# Reading a nanobody interface on a carrier domain

The binder covers a mostly helical surface of a carrier domain-containing protein from Flavobacteriales. Exposed leucines, a valine and an isoleucine lie there among charged side chains, most of them glutamates. The binder is a nanobody that meets this surface with both its CDR loops and its framework.

Target sequence: MENQEEVYEKVYGIIADIAECDVKDLSPDTDLSNEMGVTSLMGLEVLVELERNFEVSLDEEILIKMTTPKDIVAILNEELAN

Starting binder: QVQLQESGGGLVQAGGSLRLSCAVSGSVSSVDATGWYRQAPGKQREFVASIIVNGRIYYRDSVKGRFTISRDNAKNTVYLQMNSLKPEDTAVYYCNAKSLVSPNSPLFHSYWGQGTQVTVSS

Predicted complex (target, then binder):
Amino acid sequence: MENQEEVYEKVYGIIADIAECDVKDLSPDTDLSNEMGVTSLMGLEVLVELERNFEVSLDEEILIKMTTPKDIVAILNEELAN
Amino acid sequence: QVQLQESGGGLVQAGGSLRLSCAVSGSVSSVDATGWYRQAPGKQREFVASIIVNGRIYYRDSVKGRFTISRDNAKNTVYLQMNSLKPEDTAVYYCNAKSLVSPNSPLFHSYWGQGTQVTVSS
Repeated sequence: MENQEEVYEKVYGIIADIAECDVKDLSPDTDLSNEMGVTSLMGLEVLVELERNFEVSLDEEILIKMTTPKDIVAILNEELAN
Repeated sequence: QVQLQESGGGLVQAGGSLRLSCAVSGSVSSVDATGWYRQAPGKQREFVASIIVNGRIYYRDSVKGRFTISRDNAKNTVYLQMNSLKPEDTAVYYCNAKSLVSPNSPLFHSYWGQGTQVTVSS
């Protein structure tokens, strides 16, 4: 069972590294493309990093759903539950 | 469209090495990420390594220092050099390519090879 605070910290770290922003600028509702400038290639890179960090395989439909950190955490919770 | 063909799998003793190859054909210039995943019987497919079109490389923690992913653009081939192999590396290894539908779209296509078996005996 993953601690939710730990999941958010990992997600924020991944986004901040790829988008070259400060984790303090991220919140659960931050619109990654419109507020942080996350491009489609950066989004693909975030997806790959999520697969590495959480040891999951994510389907191609997932990138569409990754609008905010909260959306990403919800996806991860669903994948990790099964 | 993109087609992937893996090769280089086999049976090897623990501590040994193998090099996997993934020949990429079709719309090769559209590929934004290429990588290796693996699946052991009864387990979920798991990430092994990826190389992004921007040159960034990512490894599963358990293979860092032992596996090296590389790309030969002249041959449109991606390699996975696997050294210091362990029995837990035994799996079918799949090559994967991800291609964004467009630079501004959050949609991508995922392409998979048929897989190549790697078996590491103790």

Every structure here is a computed model, and every binding outcome is a prediction rather than a measurement. Residues are numbered sequentially along each chain, not by an antibody scheme. Each design carries one binder mutation and is compared with the current lead, initially the starting binder.

## CDR2 and CDR3 against the helical face

True or false: mutating serine 50 to arginine in CDR2 weakens predicted binding.

Result: True, it is predicted to become far weaker. Ser50 only grazes target Val48, and with arginine the model finds no reliable binding arrangement. A long, charged side chain probably cannot fit beside this nonpolar residue, though there are no new contacts to confirm that.

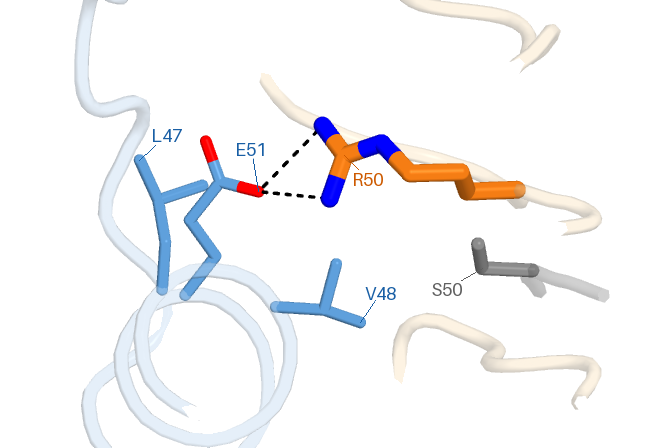
Serine 50 to arginine near target Leu47, Val48 and Glu51, with the old side chain gray, the new one orange and target residues blue. Dashes in these pictures mark polar contacts in a single prediction; the description keeps to bonds found in a majority of the models.

Is the proline 106 to glycine variant, in CDR3, predicted to bind more strongly?

Result: No, it appears to bind more weakly. The proline ring rests against target Leu63 and Ile64, whereas glycine offers only a backbone hydrogen bond to Ile64. That bond probably cannot make up for the lost nonpolar contact and a floppier loop.

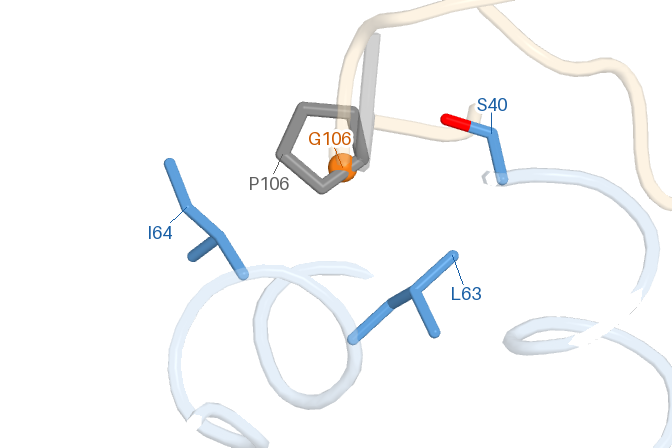
Proline 106 to glycine, with target Ser40, Leu63 and Ile64.

## Around the target's Leu41, Leu44 and Glu60

Indicate whether aspartate 32 to glutamate, in CDR1, raises, lowers or preserves predicted binding.

Result: It lowers it. Both acids merely brush target Leu41 and Leu44, but their neighbors shift. Binder Leu100 leaves target Ser40 and Leu41, and binder Pro106 leaves target Ile64. New contacts, including binder Ala33 with target Leu44, apparently do not compensate.

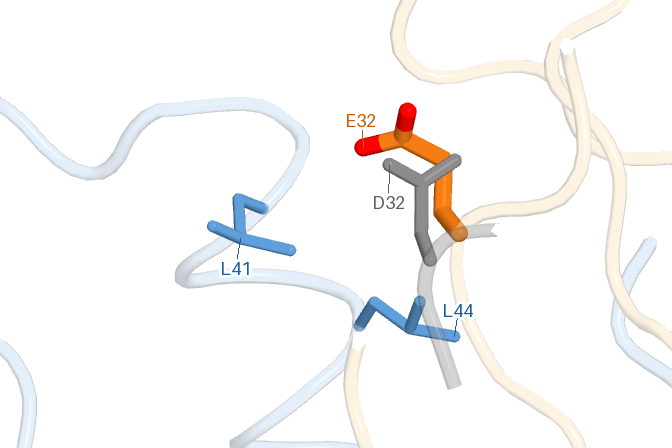
Aspartate 32 to glutamate, with target Leu41 and Leu44.

Does phenylalanine 108 to leucine, in CDR3, enhance binding in the model?

Result: Yes, it enhances predicted binding, and this design becomes the current lead. Leucine keeps the ring's contacts with target Leu44, Glu60 and Leu63 but gives up Leu47. Binder Leu107 also loses target Ile64, while binder Tyr37 and Arg45 settle against target Ser57, and binder Tyr58 against target Arg52. The smaller side chain may let the whole nanobody seat better.

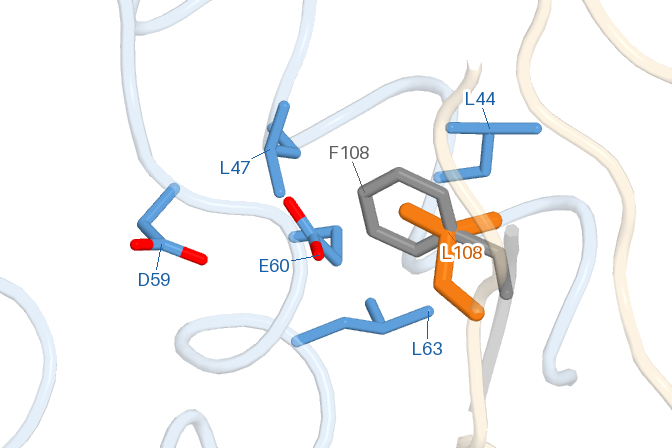
Phenylalanine 108 to leucine, with target Leu44, Leu47, Asp59, Glu60 and Leu63.

Is serine 110 to tyrosine, in CDR3, a predicted upgrade?

Result: No, more of a sidegrade. Serine touches target Glu60. Tyrosine lies along target Leu58, Asp59 and Glu60, with hydrogen bonds to Leu58 and Glu60. Binder Lys98 gains a salt bridge to target Glu51, while binder Leu108 loses target Glu60. The richer contacts bring no clear benefit, so Ser110 stays.

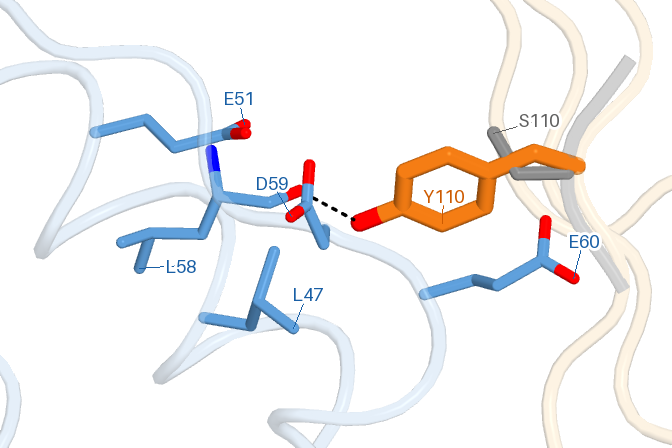
Serine 110 to tyrosine, with target Leu47, Glu51, Leu58, Asp59 and Glu60.

## The loops near the target's Ser40, Leu41 and Glu60

True or false: valine 53 to isoleucine, in CDR2, makes the nanobody a weaker binder in the model.

Result: False; predicted binding barely shifts. Both branched, nonpolar side chains lean on target Leu41, and the extra carbon finds no new partner. Val53 stays.

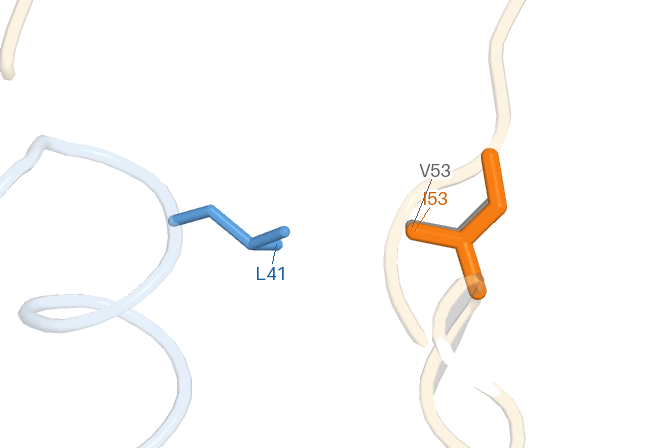
Valine 53 to isoleucine, with target Leu41.

Is the serine 105 to arginine variant, in CDR3, expected to bind more strongly?

Result: No, it appears to bind more weakly. The backbone hydrogen bond to target Ser40 survives, but arginine finds no salt bridge despite the acidic target. Binder Phe47 and Pro106 even gain contacts, so the contacts leave the decline unexplained.

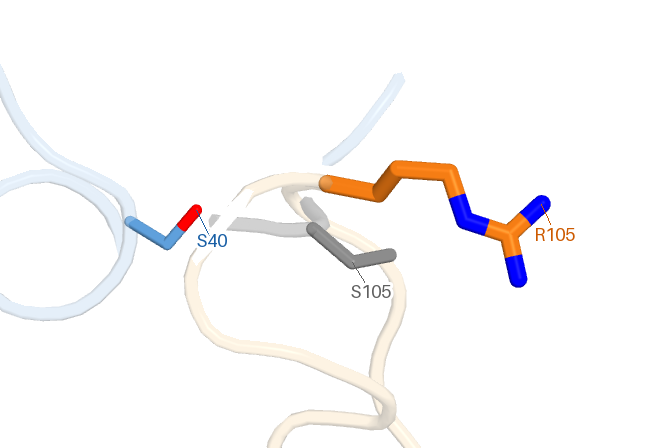
Serine 105 to arginine, with target Ser40.

Indicate whether serine 110 to alanine raises, lowers or preserves predicted binding.

Result: It preserves it. Alanine touches target Glu60 as serine does, suggesting that the hydroxyl contributes little. The current lead is unchanged.

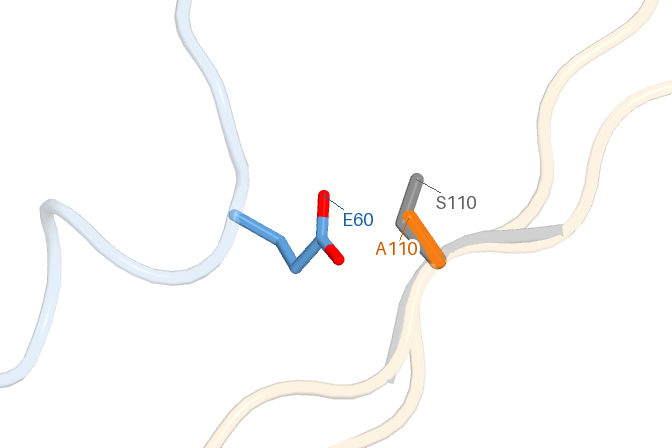
Serine 110 to alanine, with target Glu60.

Does aspartate 32 to glutamate enhance predicted binding now that the binder carries Leu108?

Result: No, it reduces it. Glutamate goes from aspartate's glancing contact to a fuller one with target Leu44, but binder Leu100 again loses target Leu41. The repeat suggests that the longer acid disturbs this neighboring nonpolar contact.

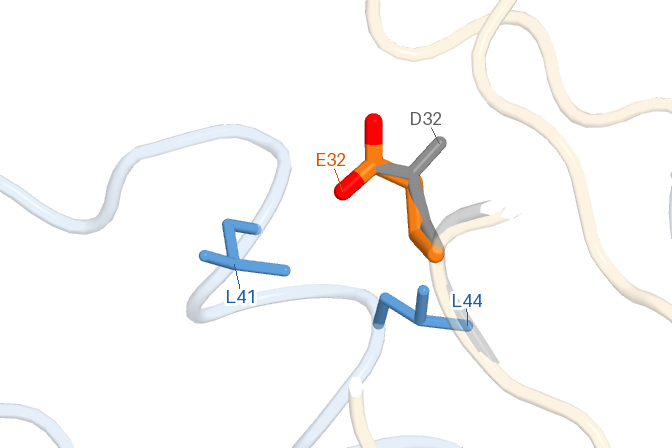
Aspartate 32 to glutamate in the Leu108 binder, with target Leu41 and Leu44.

Is aspartate 32 to valine a predicted upgrade?

Result: No, a large downgrade. Valine might seem suited to target Leu41 and Leu44, which aspartate hardly reaches, yet no dependable complex emerges. Since glutamate also fares poorly, aspartate's particular length and polarity may help shape the binder's loops.

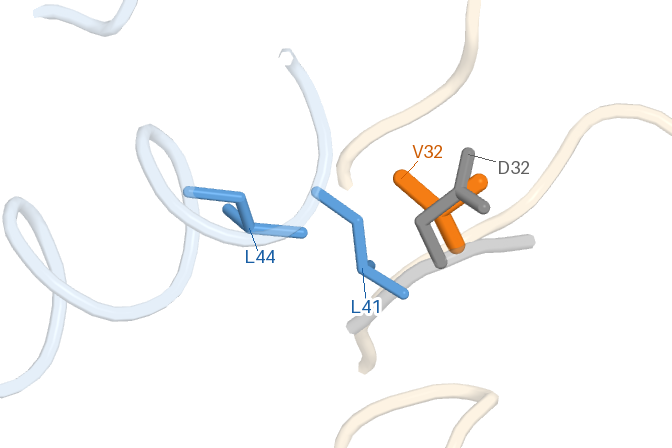
Aspartate 32 to valine, with target Leu41 and Leu44.

True or false: serine 110 to threonine weakens predicted binding.

Result: True, it becomes weaker in the model. Threonine keeps the contact with target Glu60, while binder Lys98 pairs with target Glu51 and binder Leu107 regains target Ile64. These gains do not explain a loss. Because both alanine and tyrosine are tolerated, branching next to the backbone is a likelier problem than size.

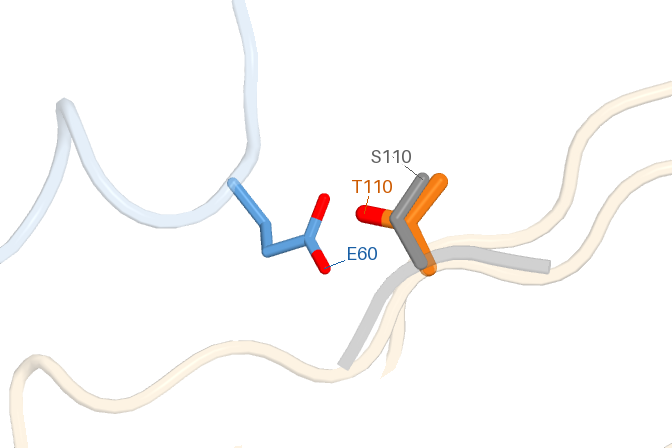
Serine 110 to threonine, with target Glu60.

Is the leucine 100 to isoleucine variant, in CDR3, predicted to bind more strongly?

Result: No, it appears to bind more weakly. Isoleucine retains target Ser40 and Leu41 and adds Leu44, and binder Lys98, Pro103 and Leu107 also gain contacts. The cause is not evident from the contacts, although isoleucine's earlier branch point might strain the loop.

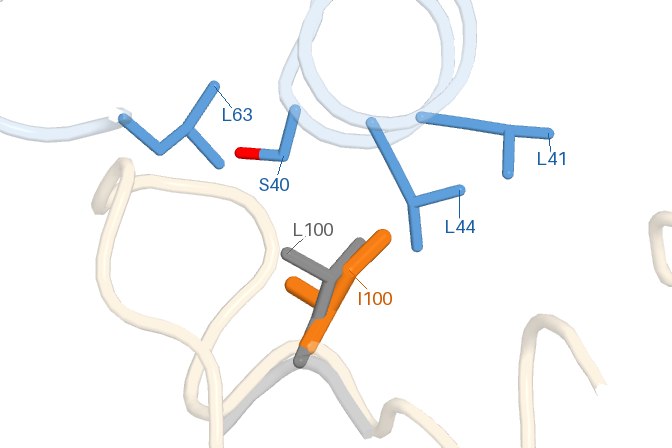
Leucine 100 to isoleucine, with target Ser40, Leu41, Leu44 and Leu63.

## CDR2 beside the target's Val48

Indicate whether tyrosine 58 to lysine, in CDR2, raises, lowers or preserves predicted binding.

Result: It raises it, and the current lead now carries Lys58 with Leu108. Tyrosine lies against target Val48, Glu49 and Arg52. Lysine still touches Val48 and forms salt bridges with target Glu45 and Glu49, though binder Ile52 loses Glu45. The gain probably comes from placing a positive charge between acids one helical turn apart, while the carbon stem covers the valine.

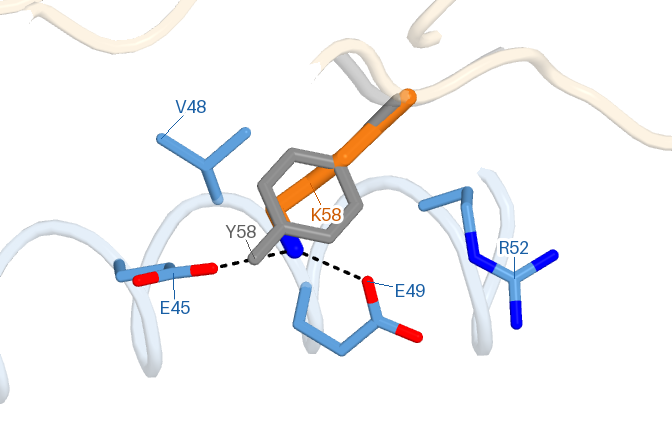
Tyrosine 58 to lysine, with target Glu45, Val48, Glu49 and Arg52.

## CDR3 beside the target's Ile64

Does proline 106 to leucine enhance predicted binding?

Result: No, it is essentially unaltered. In the current lead, proline touches only target Ile64, whereas leucine also reaches target Ser40 and Leu63. Binder Pro103 gains a backbone hydrogen bond to Ser40, and binder Lys58 meets target Arg52. The added contact may just offset the loss of proline's rigidity, and Pro106 stays.

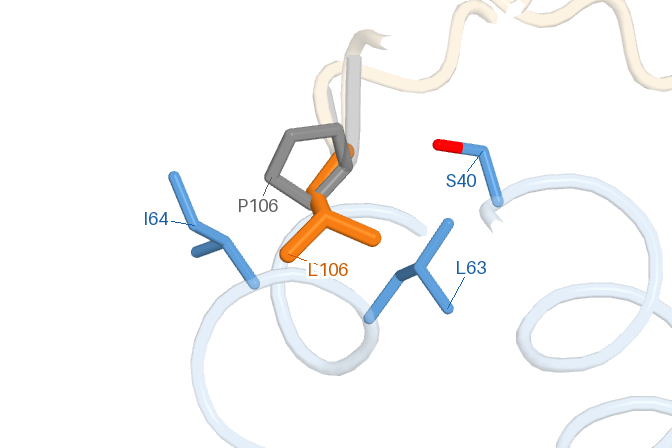
Proline 106 to leucine, with target Ser40, Leu63 and Ile64.

Is proline 106 to phenylalanine a predicted upgrade?

Result: Yes, an upgrade, and Phe106 joins the current lead. The ring keeps target Ile64 and extends across target Ser33, Thr39, Ser40 and Leu63. The backbone hydrogen bond to Ser40 passes from binder Ser105 to Pro103. Glycine, leucine and phenylalanine together suggest that this site rewards filling, with the ring reaching Ser33 and Thr39 where leucine falls short.

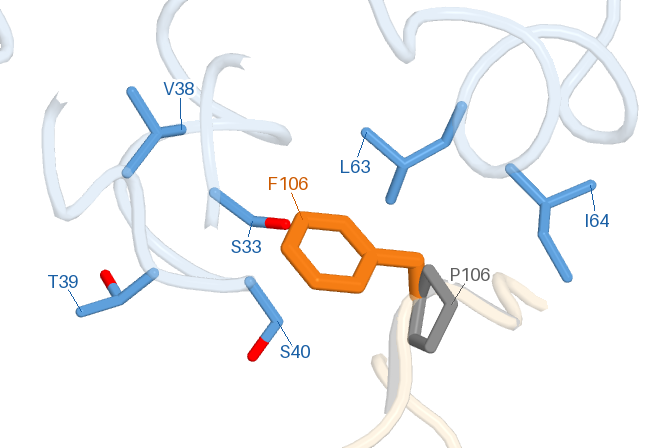
Proline 106 to phenylalanine, with target Ser33, Val38, Thr39, Ser40, Leu63 and Ile64.

True or false: leucine 107 to isoleucine, in CDR3, weakens predicted binding.

Result: False; it hardly changes. Isoleucine only skims target Ile64, which leucine contacts more fully, while binder Leu100 picks up target Leu44. The changes may cancel, and Leu107 stays.

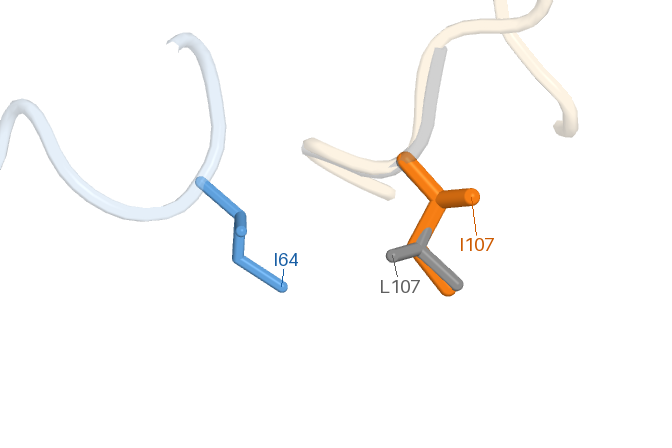
Leucine 107 to isoleucine, with target Ile64.

## The assembled interface

The best design combines phenylalanine 108 to leucine, tyrosine 58 to lysine and proline 106 to phenylalanine. It is predicted to bind far better than the starting binder, and its interface is modeled with confidence.

Final binder: QVQLQESGGGLVQAGGSLRLSCAVSGSVSSVDATGWYRQAPGKQREFVASIIVNGRIKYRDSVKGRFTISRDNAKNTVYLQMNSLKPEDTAVYYCNAKSLVSPNSFLLHSYWGQGTQVTVSS

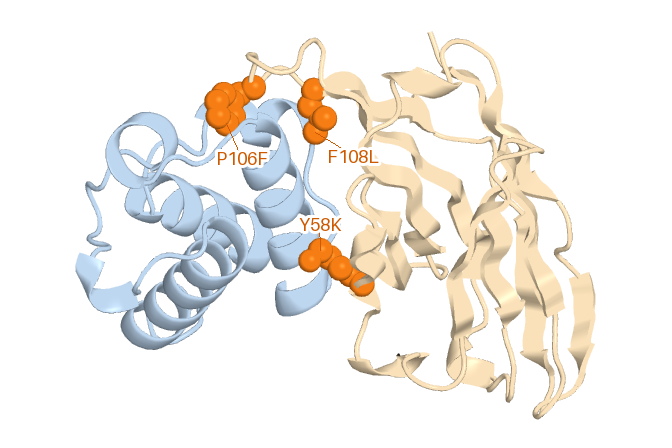
The final complex, with the target pale blue, the binder pale orange and the side chains that differ from the start as orange spheres.

## What this target wants from a binder

The predictions favor nonpolar side chains fitted to the target's exposed hydrophobic patch. These are a broad aromatic ring at binder position 106 over target Leu63 and Ile64, leucine rather than phenylalanine at 108 against target Leu44 and Leu63, and leucine at 100 against target Leu41. Binder positions 53 and 107 each accept isoleucine without benefit.

They also favor positive charge where it can reach an acid, above all binder Lys58 between target Glu45 and Glu49. In the final model, binder Arg56 pairs with target Asp17 and Glu45, binder Lys98 with target Glu51, binder Arg60 with target Glu55, and binder Asp61 with target Arg52. Binder Phe47 covers target Val48, and binder Tyr37 hydrogen bonds to target Glu51. These supporting positions are never mutated, so their individual worth is untested.

On the binder, the predictions argue for keeping Asp32 and Ser50, and for avoiding arginine at 50 or 105, glycine at 106, isoleucine at 100 and threonine at 110. Extra contacts alone are a poor guide, since several designs gain them and are still predicted to bind no better.